# Substitutions in a minibinder against a bacterial CHRD domain-containing protein

The target is a bacterial CHRD domain-containing protein.

Target sequence: MRIPMAAGLVISSLTLAACGGGRSVEINPQEEMVGTRWNATLATPAELVGATQVRGTGWMVAADQDSDETRAQVTIMNAVPGGEHPWHVHVGRCGNDQGIFGPPEAYDPLSVGGNGQAESTAELPVPVPTSGQYSINVHASPNNMGTIVACGNLAPPSR

Starting binder sequence: NELKRLKKYIRFLYKLATFVIDIYEKNKDSMSSEQKERFERIIKIMFKYIQEKLKEYSKLKAQ

A model of the two together, with the target as the first chain:
């Protein structure tokens, strides 16, 4: 079986790295959304260091072209399998959050799978923000909303 | 129409809340405990009102 034979395919792939100029591939929706979305990296708050180390990512964007609604998503890892974690976008930064962005019932809890991961998407009937400070908070359980096991500040869109 | 006006009003309320929070965060270090408590109470009232308007929106949308 030939890895040197596959070198020709690799060279073809590298040659195509310059092809972005010839027949430009149509912009995929994910690349266009990067310039218009708020992004967060989630980590366990300092108060809980040593107790848990949940990590994650999240984002929020305009759910439609008119910016009439917001779509928010959070993904966590290194969580305890079988865990149920409510989550929200909050107004304010981690440690200083003040209130929930959108209706709380729009946020389905994170249900952690066997691999320690979970993902949830919320559709919010509020236009995506253009200013202010926001964070994603992941709560310990439905019966312990006061404990935050992961939080990340939402960075505003660049440009 | 009433639904679109309410959605725009809710957006305005969030902008107002973020403005109040920004003032609070910028001046927090120079505030007494009593002043901080008053500011936080005002912010809680604002979010309670926002949630009431979101419930009104949900009811109107369901009609």
């Amino acid at each position: 079986m030939r890895i040197p034979m596959a070198a020709g395919l690799v060279i073809s792939s590298l040659t195509l790295a310059a092809c972005g100029g010839g027949r430009s591939v149509e912009i995929n929706p994910q690349e266009e959304m990067v310039g218009t979305r708020w992004n967060a990296t989630l980590a366990t708050p300092a108060e809980l260091v040593g107790a848990t180390q949940v990590r994650g990512t999240g984002w929020m964007v305009a759910a439609d072209q008119d910016s009439d609604e917001t779509r928010a998503q959070v993904t966590i890892m290194n969580a305890v399998p079988g865990g149920e974690h409510p989550w929200h976008v909050h107004v304010g930064r981690c440690g200083n959050d003040q209130g929930i962005f959108g209706p709380p019932e729009a946020y389905d809890p994170l249900s952690v799978g066997g691999n320690g991961q979970a993902e949830s998407t919320a559709e919010l009937p509020v236009p995506v923000p253009t200013s202010g400070q926001y964070s994603i908070n992941v709560h310990a359980s439905p019966n312990n909303m006061g404990t935050i096991v992961a939080c990340g500040n939402l960075a505003p869109p660049s440009r | 129409n009433e639904l679109k006006r309410l959605k725009k009003y809710i957006r305005f309320l969030y902008k107002l809340a973020t403005f109040v929070i920004d003032i609070y965060e910028k001046n927090k270090d120079s505030m007494s405990s009593e002043q901080k408590e008053r500011f936080e109470r005002i912010i809680k009232i604002m979010f309670k009102y926002i949630q009431e308007k979101l419930k009104e929106y949900s009811k109107l949308k369901a009609q």

All structures and effects described here are computed predictions for the binding interface, not measurements.

## 1. R11I

R11, in the binder's first helix, lies against target P127. R11I is predicted to weaken binding greatly relative to the baseline, the best design so far, which here is the starting sequence. The variant yields no reliable bound structure, so contacts cannot explain the loss, although a rigid, branched side chain may fit poorly here.

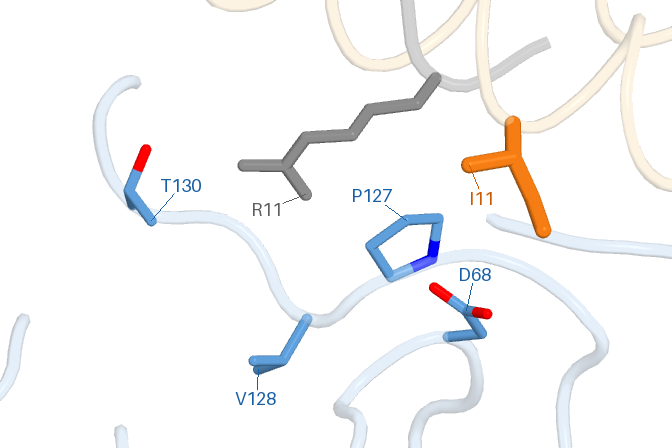
R11I near target D68, P127, V128 and T130, with the old side chain in gray, the new one in orange and target residues in blue. These views use one predicted model apiece and draw its polar contacts as dashes; the description keeps to bonds found in a majority of the models.

## 2. L54F

L54, in the binder's second helix, rests on target G102 and P103. The prediction classes L54F as strongly affinity-enhancing, and it becomes the baseline. Phenylalanine keeps both contacts and also reaches target P125 and V126, so its broad ring probably covers more of this nonpolar surface. Elsewhere, binder I10 gains contact with V126 and K7 packs against E69, while binder I21, K28 and I43 lose interactions with target V91, N96 and Q98, respectively.

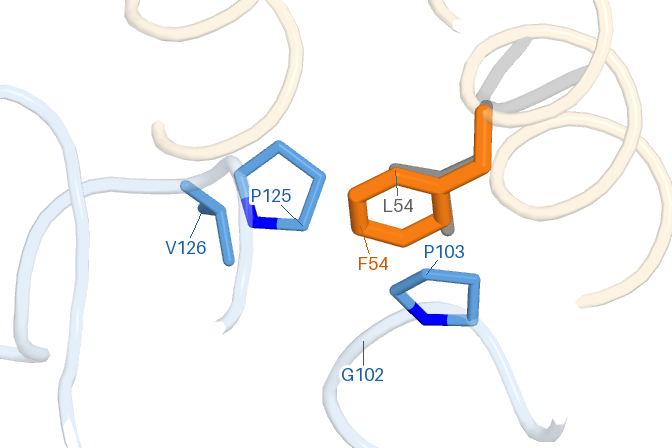
L54F with target G102, P103, P125 and V126.

## 3. R11K

In the new baseline, binder R11 touches target P127 and hydrogen-bonds to the backbone of V128. R11K is expected to weaken binding sharply. Lysine retains the P127 contact but lacks the hydrogen bond. Positive charge alone evidently cannot stand in for arginine, though this does not show that the bond is essential.

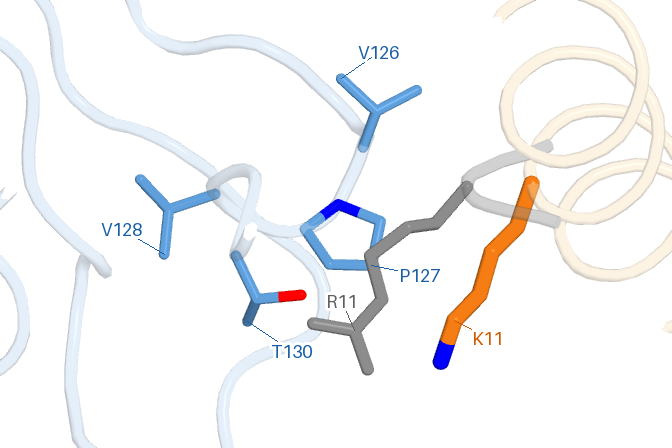
R11K with target V126, P127, V128 and T130.

## 4. I10K

Binder I10, in the first helix, sits against target V126. After I10K, predicted binding deteriorates severely. No dependable pose emerges, but a plausible reason is that a charged side chain is costly to bury against valine.

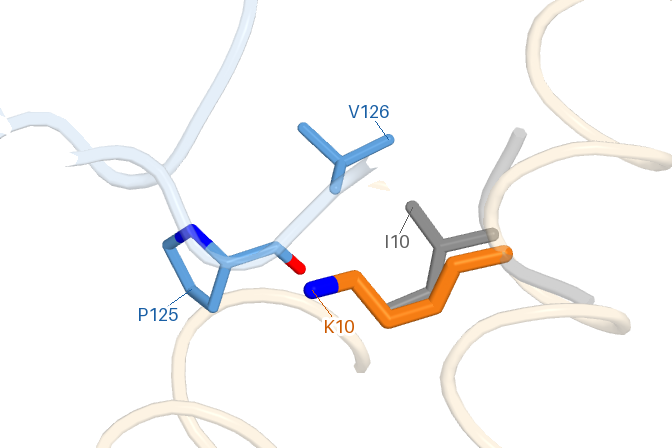
I10K, superimposed on the baseline pose, beside target P125 and V126.

## 5. Y14L

Y14, in the binder's first helix, contacts target V91, F101 and V126 and hydrogen-bonds to the backbone of I100 and G102. For Y14L, modelled binding is much lower. Leucine keeps only F101, the binder shifts, and binder K7 and I10 lose their hold on target E69 and V126. A shorter, purely nonpolar side chain apparently cannot replace tyrosine's combination of reach and hydrogen bonding.

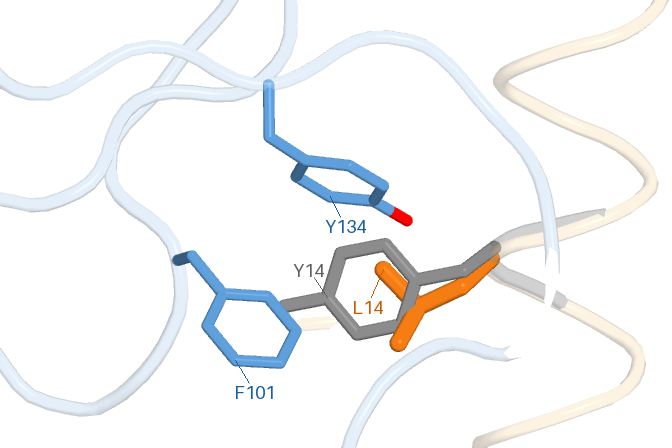
Y14L with target F101 and Y134, the baseline binder superimposed on the new pose.

## 6. K4V

K4, near the start of the binder's first helix, lies against target D68. K4V is predicted to leave binding far weaker than the baseline. The complex is too uncertain for its contacts to be read. Valine removes a positive charge beside an acidic loop of the target, which may account for the loss.

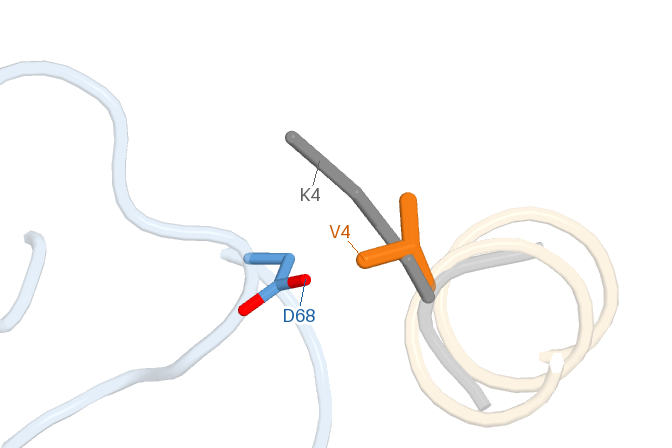
K4V, superimposed on the baseline pose, beside target D68.

## 7. K4Q

This variant replaces the same binder lysine, which touches target D68, with a polar but neutral residue. K4Q is classed as strongly affinity-reducing in the model. Glutamine only grazes D68, the binder moves, and binder R11 loses its hydrogen bond to target V128. Together with K4V, this suggests that the position needs lysine's charge or reach, and that polarity is insufficient.

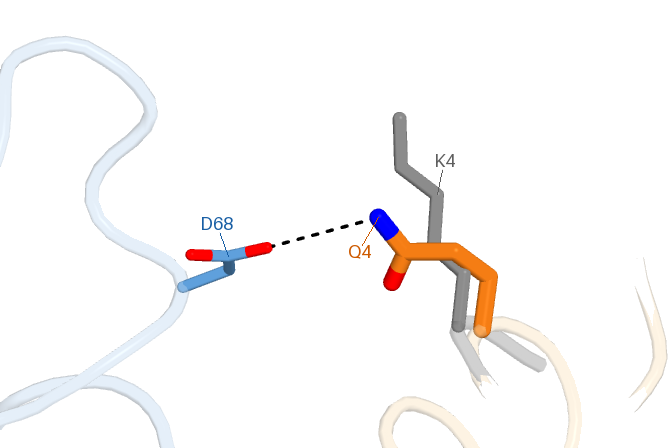
K4Q beside target D68, the baseline binder superimposed on the new pose.

## 8. R11G

R11G removes the binder side chain that contacts target P127 and bonds to the V128 backbone. The substitution is expected to improve binding, and it joins L54F in the baseline. Glycine makes only marginal contact with target V126 and P127, so new interactions do not explain the gain, and the V128 bond proves dispensable. One reading consistent with isoleucine and lysine is that side chains are awkward here: arginine partly offsets the cost with its hydrogen bond, whereas glycine avoids it and leaves room for the target loop.

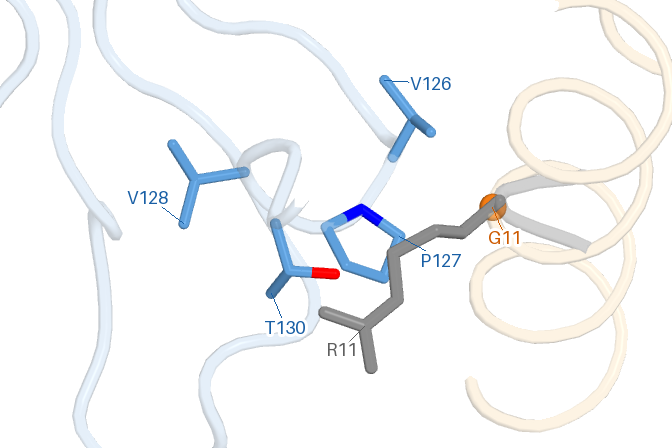
R11G with target V126, P127, V128 and T130.

## 9. K7V

Binder K7, in the first helix, touches target D68, E69 and P125 and forms salt bridges with both acidic residues. After K7V, predicted binding remains comparable, and the baseline is kept. Valine gives up the salt bridges and the E69 contact, retains D68 and P125, and adds target V126 and P127. Nonpolar packing seems to compensate for the lost charge pairing.

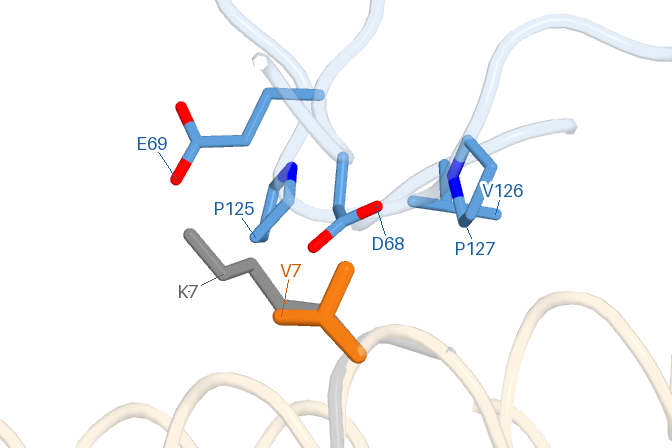
K7V with target D68, E69, P125, V126 and P127.

## 10. K7R

Arginine now replaces binder K7, which pairs with target D68 and E69 and rests on P125. For K7R, computed binding is steady, and the substitution is not carried forward. Arginine reproduces the salt bridges and packing, while binder K4 gains contact with D68. Either long, basic side chain appears to serve this acidic patch about equally well.

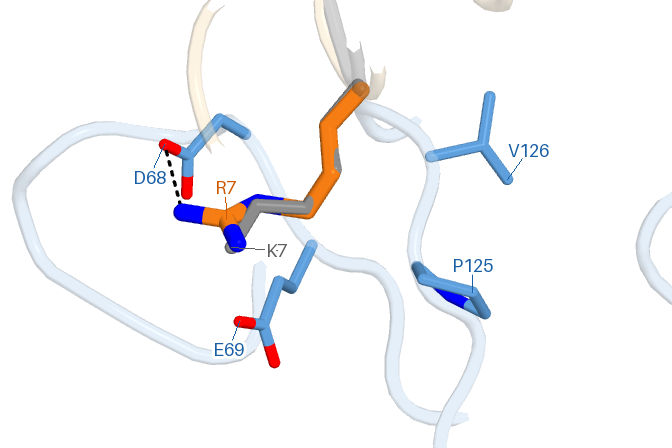
K7R with target D68, E69, P125 and V126.

## 11. K8I

K8, in the binder's first helix, only brushes target D66, D68 and P127. K8I leaves predicted binding essentially unchanged relative to the baseline, which stands. Isoleucine keeps just a faint contact with P127. The position is probably too peripheral for this change of chemistry to matter.

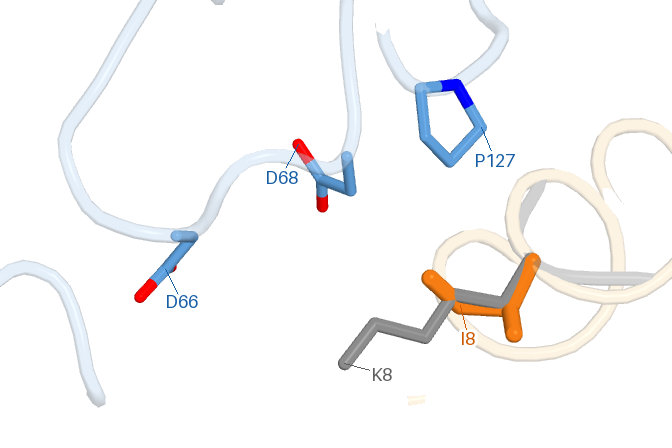
K8I near target D66, D68 and P127.

## 12. F54Q

Binder F54 spans target G102, P103, P125 and V126. The prediction classes F54Q as affinity-reducing, so phenylalanine stays. Glutamine reaches only G102 and P103, as the original leucine did. The comparison supports the inference that the ring's advantage lies in extending to P125 and V126.

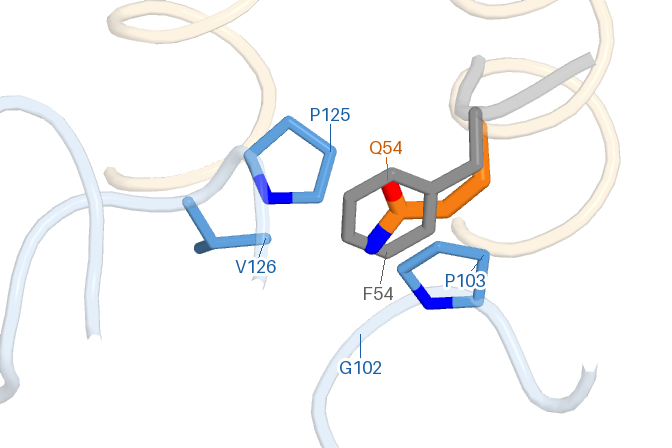
F54Q with target G102, P103, P125 and V126.

## 13. Y14Q

Y14Q replaces the binder tyrosine that lies among target V91, F101 and V126 and bonds to the I100 and G102 backbone. It is expected to weaken binding greatly, and no credible pose is obtained. Glutamine can form hydrogen bonds, but presumably lacks the reach and aromatic surface that this site requires.

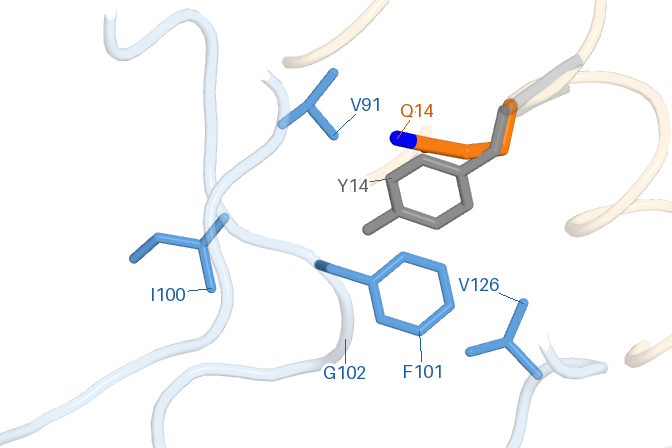
Y14Q, superimposed on the baseline pose, with target V91, I100, F101, G102 and V126.

## 14. Y14W

Y14W puts a larger ring in place of binder Y14, with its packing on target V91, F101 and V126 and its backbone hydrogen bonds. Modelled binding deteriorates markedly after this substitution. The pose is again unreliable. Tryptophan may be too bulky, and its ring nitrogen is unlikely to sit where the tyrosine hydroxyl does.

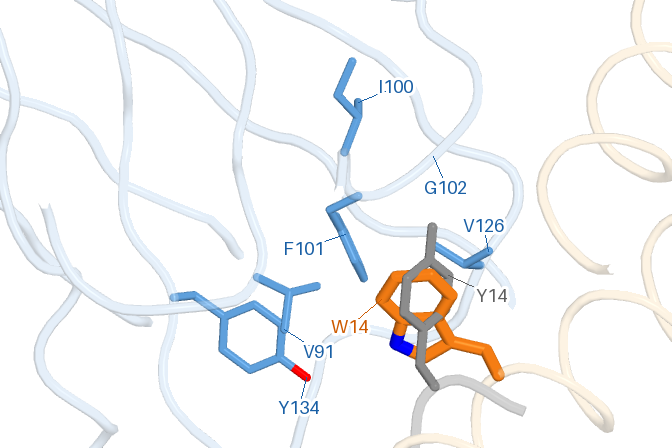
Y14W with target V91, I100, F101, G102, V126 and Y134.

## 15. I10K

Lysine again replaces binder I10, which contacts target V126, this time in the baseline carrying G11. For I10K, predicted binding is far lower. As before, no trustworthy complex forms. The agreement between the two backgrounds suggests that the mismatch lies between lysine and its nonpolar surroundings, whether or not the neighbouring arginine is present.

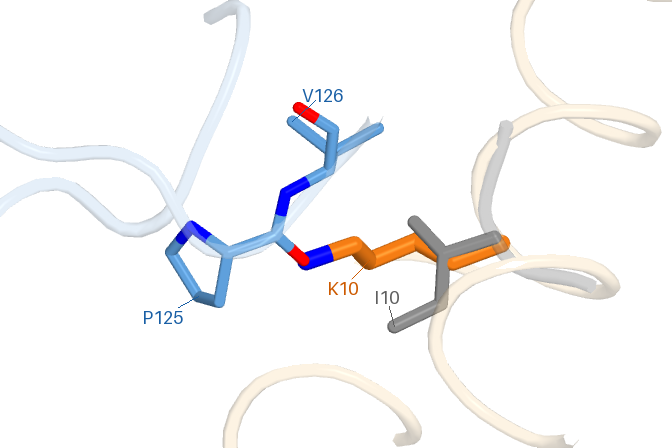
I10K, superimposed on the G11 baseline pose, beside target P125 and V126.

## 16. Y14F

Y14F removes only the hydroxyl from binder Y14, which packs against target V91, F101 and V126 and bonds to the I100 and G102 backbone. Predicted binding is greatly weakened relative to the baseline. The ring still meets F101 and V126, but the hydrogen bonds and the V91 contact disappear. Binder I10 and T18 also lose contact with target V126 and G132. This is the clearest indication that the hydroxyl helps seat the first helix.

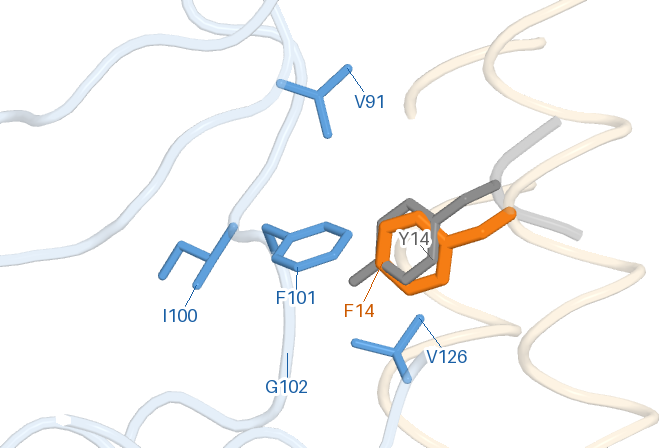
Y14F with target V91, I100, F101, G102 and V126.

## 17. K7H

Histidine replaces binder K7, which touches target P125 and forms salt bridges with D68 and E69. K7H is classed as affinity-reducing in the model, and lysine is retained. Histidine touches D68 and P125 and hydrogen-bonds to the D68 backbone, while binder I10 and T18 lose target V126 and G132. Being mostly uncharged, it probably forfeits the salt bridges without gaining the compensating packing seen with valine.

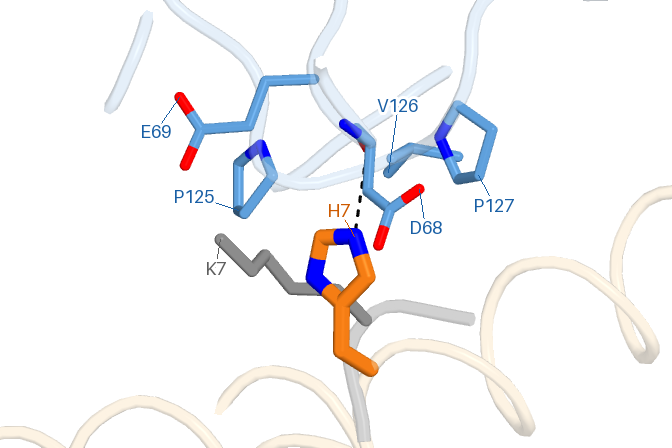
K7H with target D68, E69, P125, V126 and P127.

## The final design

The best design overall is R11G/L54F. It is predicted to bind far better than the starting sequence, and its interface is modelled with confidence.

Final binder sequence: NELKRLKKYIGFLYKLATFVIDIYEKNKDSMSSEQKERFERIIKIMFKYIQEKFKEYSKLKAQ

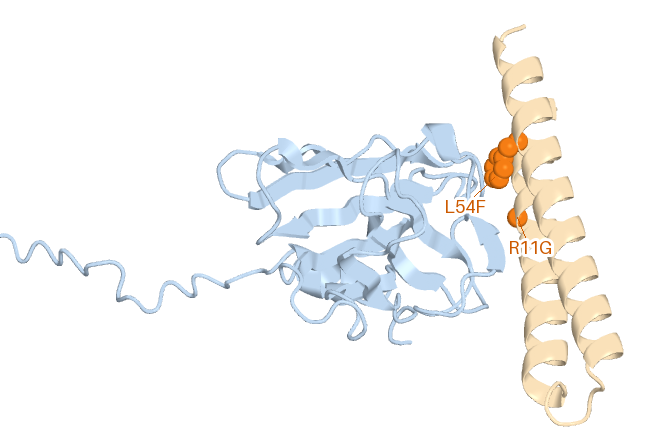
The final complex, with the target in pale blue, the binder in pale orange and the substituted positions as orange spheres.

## What the predictions favor against this target

The predictions favor a nonpolar core around target F101, P125 and V126, secured by hydrogen bonds to the target backbone. Binder position 14 calls for tyrosine, whose ring packs while its hydroxyl reaches I100 and G102. Leucine, glutamine, tryptophan and even phenylalanine are all strongly disfavored. Position 54 does best with phenylalanine bridging G102 and P103 to P125 and V126, and position 10 favors nonpolar isoleucine over lysine against V126.

At the target's acidic loop, the predictions favor lysine at binder position 4, which pairs with D66 in the final model. Valine and glutamine should be avoided there. Position 7 accepts lysine or arginine for salt bridges to D68 and E69, or valine for nonpolar packing, but histidine is less suitable. Position 8 tolerates either lysine or isoleucine.

The final model also places binder T18 against target G132, I21 against Q98, F47 against V91, Q98 and G99, and Y57 against P125, with hydrogen bonds from binder E25 to target N96 and from Q51 to the G102 backbone. These positions remain untested by substitution.

At binder position 11, the predictions favor glycine over arginine and strongly disfavor isoleucine and lysine, which suggests leaving the space beside target P127 open.